# Nanobody substitutions against a SUI1 homolog

The target was protein translation factor SUI1 homolog.

Target sequence: MSDLDIQIPTAFDPFAEANAGDSGAAAGSKDYVHVRIQQRNGRKSLTTVQGLKKEFSYNKILKDLKKEFCCNGTVVQDPELGQVIQLQGDQRKNVSNFLVQAGIVKKEHIKIHGF

Starting nanobody, numbered sequentially along the chain: QVQLVESGGGMVQPGGSLRLSCAASGFSIDDYSMSWVRRAPGKGPEWVSTIEVYSGRPSYADSVKGRFTISRDNAKNTLYLQMNSLKPEDTALYYCTAETFSLRYGGTYYLLYWGQGTQVTVSS

Modelled complex:
Amino acid sequence: MSDLDIQIPTAFDPFAEANAGDSGAAAGSKDYVHVRIQQRNGRKSLTTVQGLKKEFSYNKILKDLKKEFCCNGTVVQDPELGQVIQLQGDQRKNVSNFLVQAGIVKKEHIKIHGF
Amino acid sequence: QVQLVESGGGMVQPGGSLRLSCAASGFSIDDYSMSWVRRAPGKGPEWVSTIEVYSGRPSYADSVKGRFTISRDNAKNTLYLQMNSLKPEDTALYYCTAETFSLRYGGTYYLLYWGQGTQVTVSS
Repeated sequence: MSDLDIQIPTAFDPFAEANAGDSGAAAGSKDYVHVRIQQRNGRKSLTTVQGLKKEFSYNKILKDLKKEFCCNGTVVQDPELGQVIQLQGDQRKNVSNFLVQAGIVKKEHIKIHGF
Repeated sequence: QVQLVESGGGMVQPGGSLRLSCAASGFSIDDYSMSWVRRAPGKGPEWVSTIEVYSGRPSYADSVKGRFTISRDNAKNTLYLQMNSLKPEDTALYYCTAETFSLRYGGTYYLLYWGQGTQVTVSS
């Protein structure tokens, strides 16, 4: 049995140092991640996330979003917009907080639309 | 139980190569940001390299760029560090780490695992 606390001081966080010189950035300058709510007739609303960098695994991000918010979701391919994450319900605040905290998008590069 | 077990360390002459392995059990390394950290004798821990969980992008400390390569094999649940052109200053105990986070419980909460380390000694 191997424990993390045996050989390394607990105050050292290697992931803080890995991120110090290259914070998780939005796609290039002027590119924004757009978080919107979509109303559907006779159905619950959807939250959509558009504009994440192509280098990210959308399926891994979606997996964690569904787990964190206990909601359904999917990744859809849009011919014009590329990959779009869809979450059931109004998850705009929740997903925006997640993306910023995970370092996937800088706060100033995320746009939350509607209410 | 969660475990990270490093292996592949040893003695090597300057200019040599070693490949470190970190076998994970109890979780999938695909779900975590994975790092290598080293601790030289009489010094504090030093970050070496990371693979970021969502992008898979590797990053390296300046001291090892161009010489070390981090990689992972999700099928074997194993993280690797290929170390080339080794120098005496690379002598250290090398640890594998795994991190993820959660927003549950009203705030940011980090989960961080460490292995026991594998010794690398570079001497003429």

All structures and outcomes here were computed rather than measured, and real binding may differ.

## Round 1: Y54I

Y54I, in CDR2, made the nanobody less likely to bind, by the model. The tyrosine had nestled among target F56, K60, I61, D64, F98 and I104, hydrogen-bonding to D64 and, backbone to backbone, to S57. Isoleucine gave no reliable placement, suggesting that hydrophobicity alone could not replace the ring and hydroxyl.

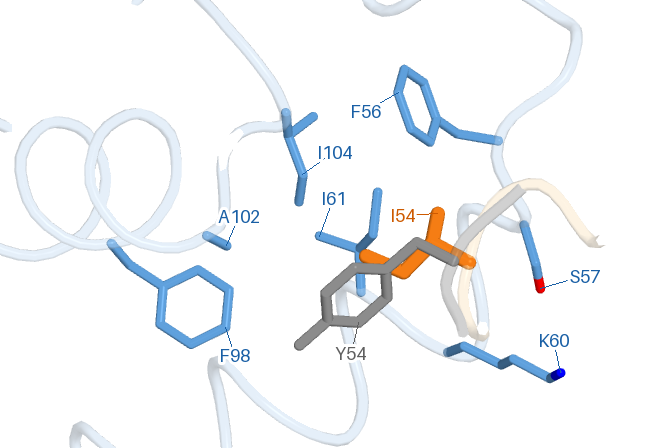
Y54I overlaid on the earlier pose, with the old side chain gray, the new one orange, and target residues including F56, K60 and F98 blue. These views use one predicted model apiece and draw its polar contacts as dashes; only those that persist from model to model count as bonds in the text.

## Round 2: F101L

F101L, in CDR3, left predicted binding about the same and was not kept. The pose shifted, bringing binder E52 against target F15, but leucine still met target F98, Q101 and A102. That patch apparently did not require an aromatic partner.

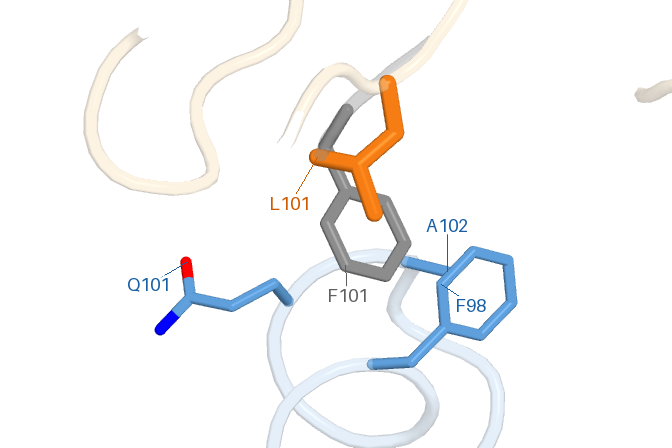
F101L beside target F98, Q101 and A102.

## Round 3: Y54D and S59T

Together, Y54D and S59T were predicted to destabilize the complex. The model could not settle on a binding mode. Binder S59 had only grazed target A18, so losing the well-packed tyrosine was the likelier cause, though the pairing left that open.

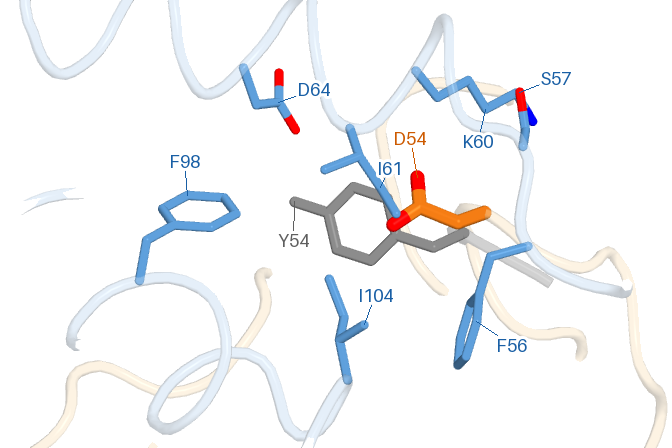
Y54D overlaid on the earlier pose, near target F56, D64 and F98.

## Round 4: Y54L and L103D

Combining Y54L with L103D lowered the modelled likelihood of binding. No dependable pose emerged. In CDR3, L103 had rested against target N97, F98 and Q101, where a carboxylate would probably be costly to bury, but removing the tyrosine could equally have been responsible.

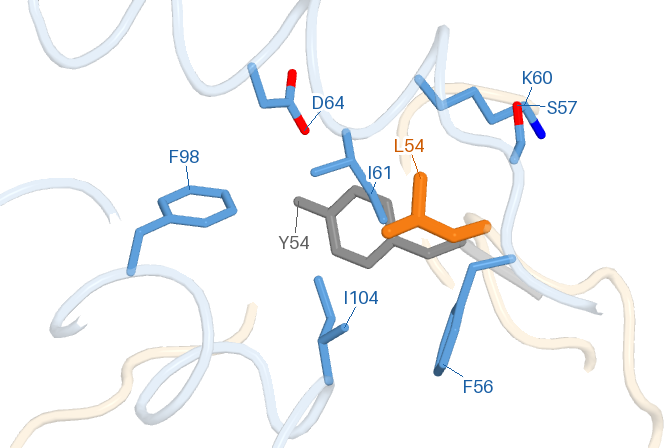
Y54L superimposed on the earlier pose, near target I61, D64 and F98.

## Round 5: E52N and Y109H

E52N with Y109H was predicted to stabilize the complex, and this variant became the parent sequence. Binder E52 had merely brushed target F56, whereas N52, whose amide can donate a hydrogen bond, bonded to the target's A102 backbone. In CDR3, H109 met target F15, where Y109 had lacked a steady partner.

The pose also moved. Binder Y54 reached target A102, and CDR1 lost its salt bridges to target K60 and K63. Target K60 now lay against binder V53 and traded its backbone hydrogen bond from binder D30 to D31. Neither substitution could be credited alone.

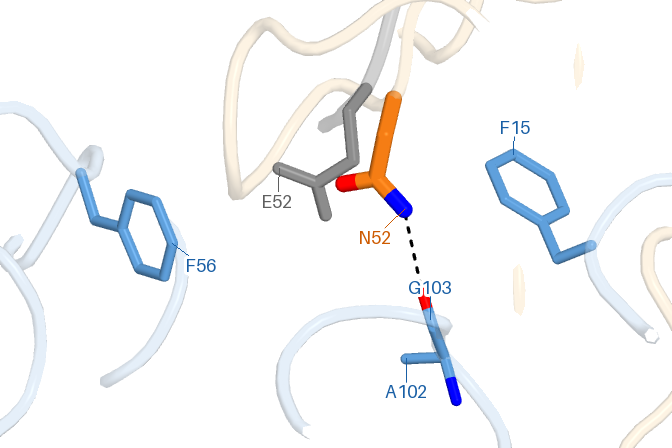
E52N with target F15, F56, A102 and G103.

## Round 6: G107S

By the model, G107S made binding less likely. This CDR3 glycine had skimmed target Q101, while serine found no lasting partner. Packing also disappeared between binder R57 and target D22, and between binder W114 and target Q7. The loop may have needed glycine's backbone freedom, since the local contacts explained little.

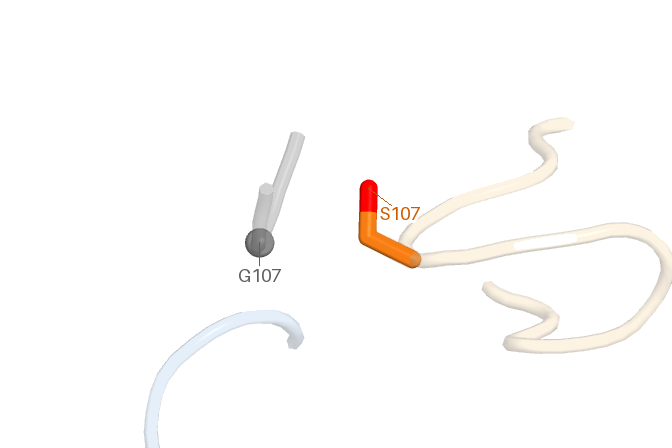
G107S with the old binder overlaid on the new pose and no target residue close enough to draw.

## Round 7: S55T

S55T, in CDR2, raised the modelled likelihood of binding and joined the parent sequence. Serine had touched only target F56, while threonine also reached I104, its extra methyl plausibly filling a small hydrophobic gap. Elsewhere, binder E99 gained contact with target P14, and binder R57 lost its packing against target D22.

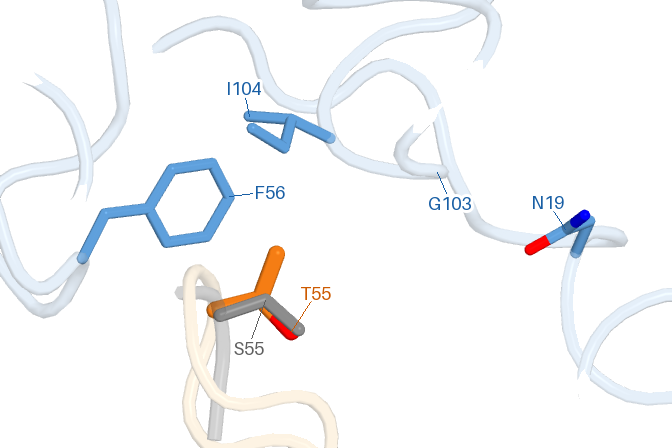
S55T among target N19, F56, G103 and I104.

## Round 8: T55D

T55D was predicted to destabilize the complex severely. Aspartate kept target F56 but lost I104, and binder N52 and Y54 both let go of target A102. A charge beside this hydrophobic patch probably unsettled CDR2. New contacts, including a salt bridge from binder D31 to target K63, did not compensate.

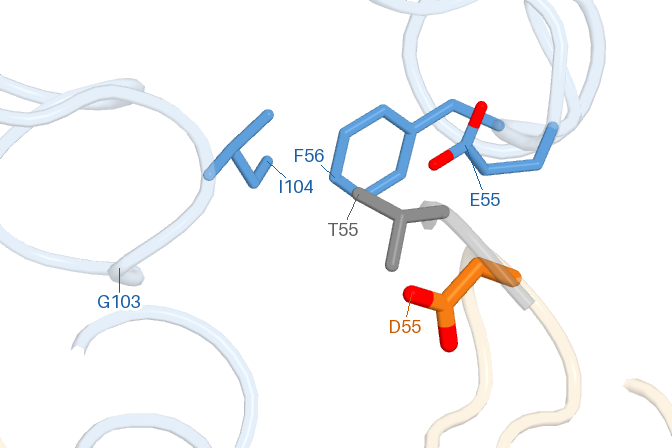
T55D beside target E55, F56 and I104.

## Round 9: T55M and S59F

With T55M and S59F, the nanobody was far less likely to bind, by the model. Methionine lay against target E55 and F56, missing I104, and F59 only grazed target A18 and D22, whereas serine had sat against A18. Binder N52 again lost its hydrogen bond. Either larger side chain may have fitted poorly.

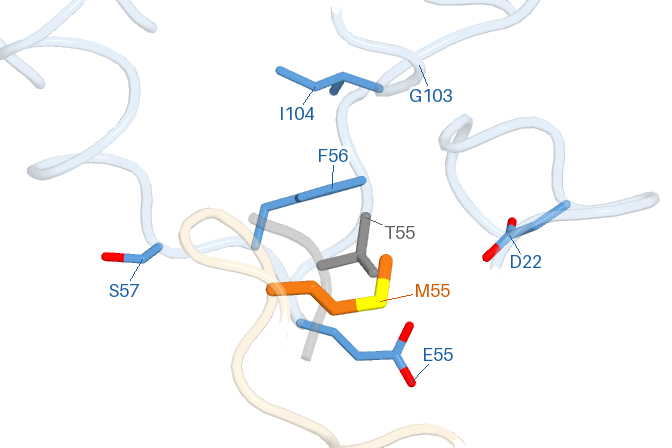
T55M near target E55, F56 and I104.

## Round 10: Y54D

On its own, Y54D was predicted to destabilize the complex greatly. The nanobody could no longer be placed reliably. Aspartate removed the ring that had met target I61, F98, A102 and I104, and would presumably repel target D64, the tyrosine's hydrogen-bond partner.

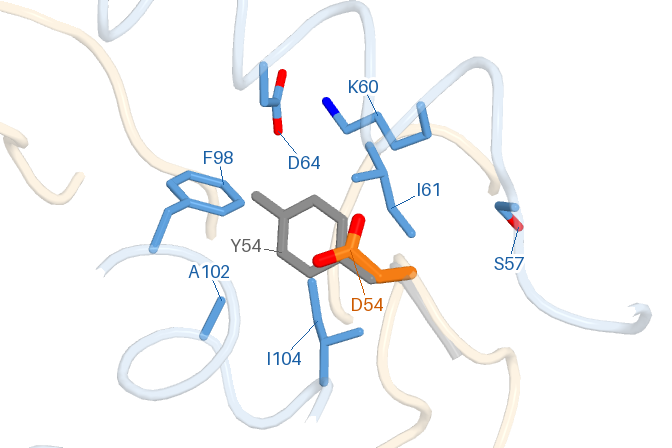
Y54D laid over the earlier pose, with target D64, F98 and A102.

## Round 11: T55H

T55H reduced the predicted chance of binding. Histidine retained target F56 but not I104, and no other contacts changed. Its flat ring apparently could not fill the space that suited threonine's short branch.

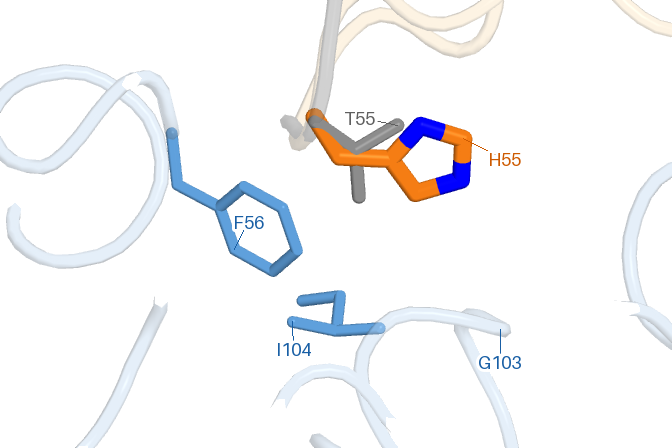
T55H with target F56, G103 and I104.

## Round 12: T55F and F101H

Pairing T55F with F101H made binding much less likely, by the model. No trustworthy pose remained. One substitution added bulk beside target F56 and I104, and the other put a more polar ring by target F98 and A102, but their effects could not be separated.

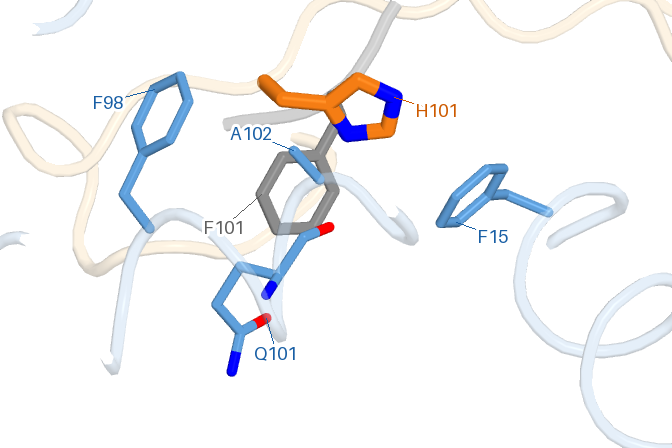
F101H with target F15, F98, Q101 and A102.

## Round 13: T55F and E99W

The model predicted that T55F with E99W would destabilize the complex. In CDR3, tryptophan added target F12 to the glutamate's P14 and F15 contacts. However, F55 exchanged target I104 for E55, and binder N52 and Y54 lost target A102, which binder H109 picked up. The disruption in CDR2 seemed to outweigh the added packing.

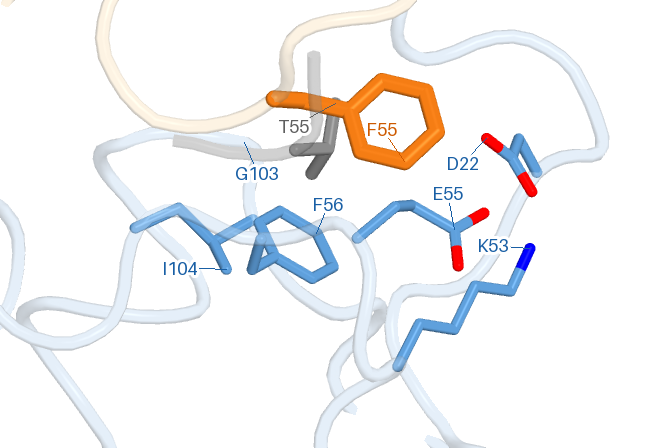
T55F near target E55, F56 and I104.

## Round 14: S59T and F101V

S59T plus F101V left the nanobody less likely to bind, by the model. Threonine scarcely reached target A18, and valine met target F15 instead of F98, Q101 and A102. Since leucine had held that patch, valine may have been too short, although S59T could also have contributed.

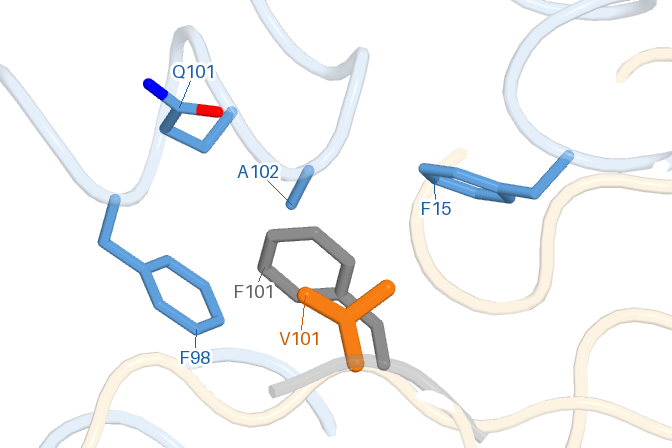
F101V with target F15, F98, Q101 and A102.

## Round 15: E99D

E99D made essentially no difference to predicted stability, and the parent sequence stood. The shorter acid lost target P14 and F15, while binder T50 gained P14. The glutamate's packing therefore looked dispensable or easily replaced.

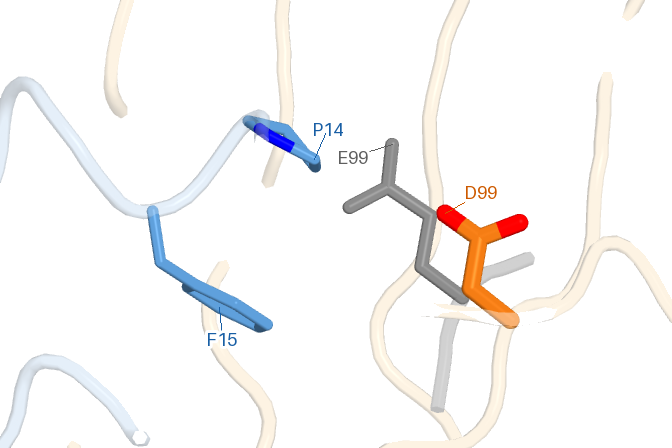
E99D beside target P14 and F15.

## Round 16: Y54V

Y54V sharply lowered the modelled likelihood of binding. As with every other replacement of this tyrosine, no convincing pose was found. Valine presumably could neither span the surface around target I61 and F98 nor hydrogen-bond to D64 through its side chain.

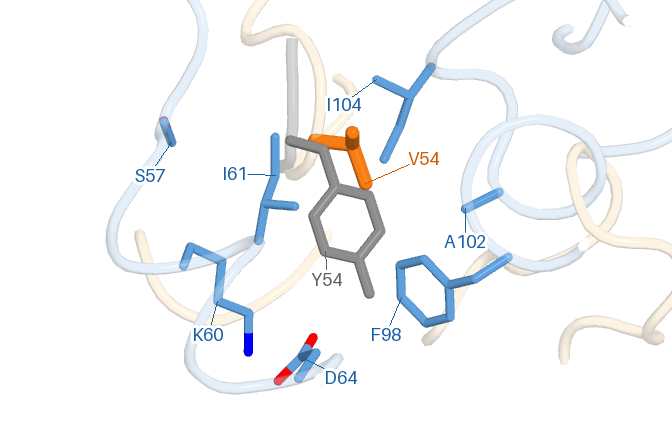
Y54V overlaid on the earlier pose, among target I61, D64 and F98.

## Round 17: L111P

L111P, late in CDR3, was predicted to stabilize the complex and entered the parent sequence. Leucine had leaned on target I8, whereas proline only brushed I6, so the contacts did not explain the gain. Proline may have stiffened the loop in a useful conformation.

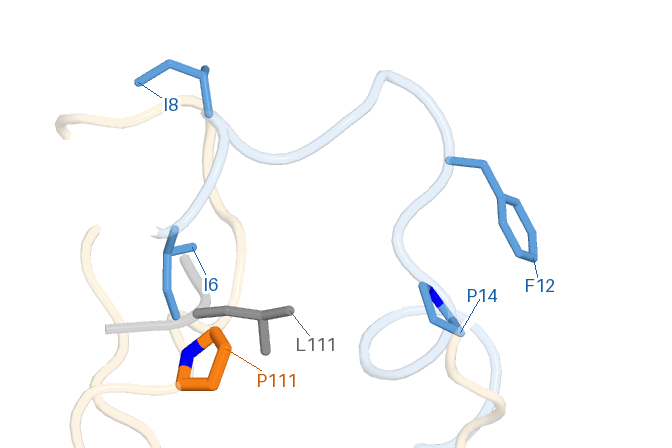
L111P with target I6, I8, F12 and P14.

## Round 18: S102P

S102P was predicted to destabilize the complex substantially and was dropped. Proline touched target F98, but the hydrogen bonds to target E68 from binder S102 and the L103 backbone both vanished, as did the contact between binder H109 and target F15. Lacking a hydroxyl and a backbone NH, proline cannot donate to a carboxylate, and it probably also distorted the loop.

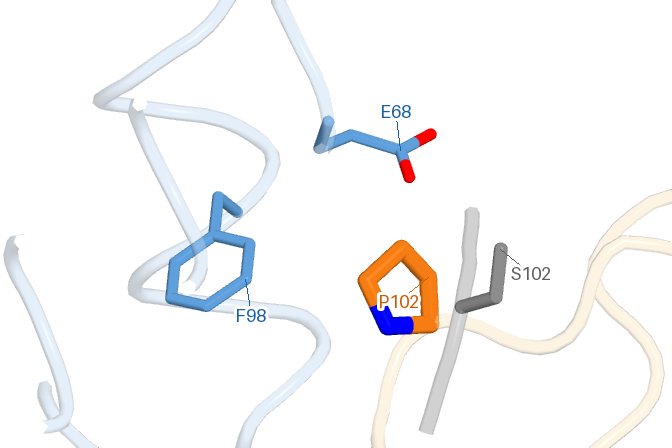
S102P beside target E68 and F98.

## The final design and what the target favored

The best design carried E52N, S55T, Y109H and L111P. By the model, it was far more likely to bind than the starting nanobody, and its interface was predicted with confidence.

Final sequence: QVQLVESGGGMVQPGGSLRLSCAASGFSIDDYSMSWVRRAPGKGPEWVSTINVYTGRPSYADSVKGRFTISRDNAKNTLYLQMNSLKPEDTALYYCTAETFSLRYGGTHYPLYWGQGTQVTVSS

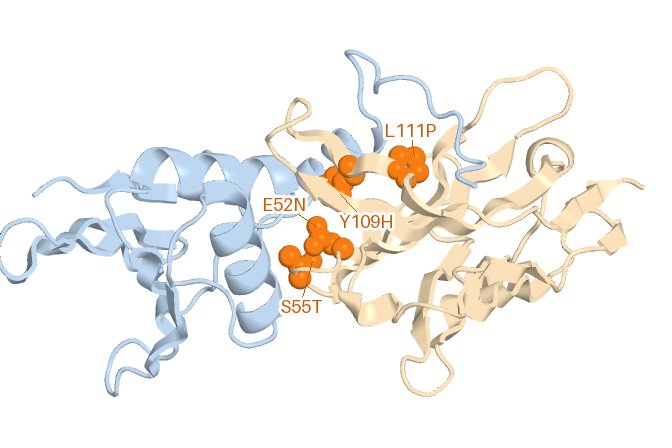
The whole final complex, with the target pale blue, the binder pale orange and side chains that differ from the start as orange spheres.

In CDR2, the predictions favored tyrosine at 54, packed among target I61, F98, A102 and I104 and hydrogen-bonded to D64. Beside it, they preferred a compact threonine at 55, touching target F56 and I104. Asparagine at 52, bonded to the target's A102 backbone, was favored jointly with CDR3 histidine at 109, against target F15.

Elsewhere in CDR3, the favored pattern was phenylalanine or leucine at 101 against target F98, serine at 102 and the L103 backbone bonded to target E68, glycine at 107 and proline at 111. The predictions argued against aliphatic or acidic replacements at 54, negative charge or bulk at 55, and proline at 102.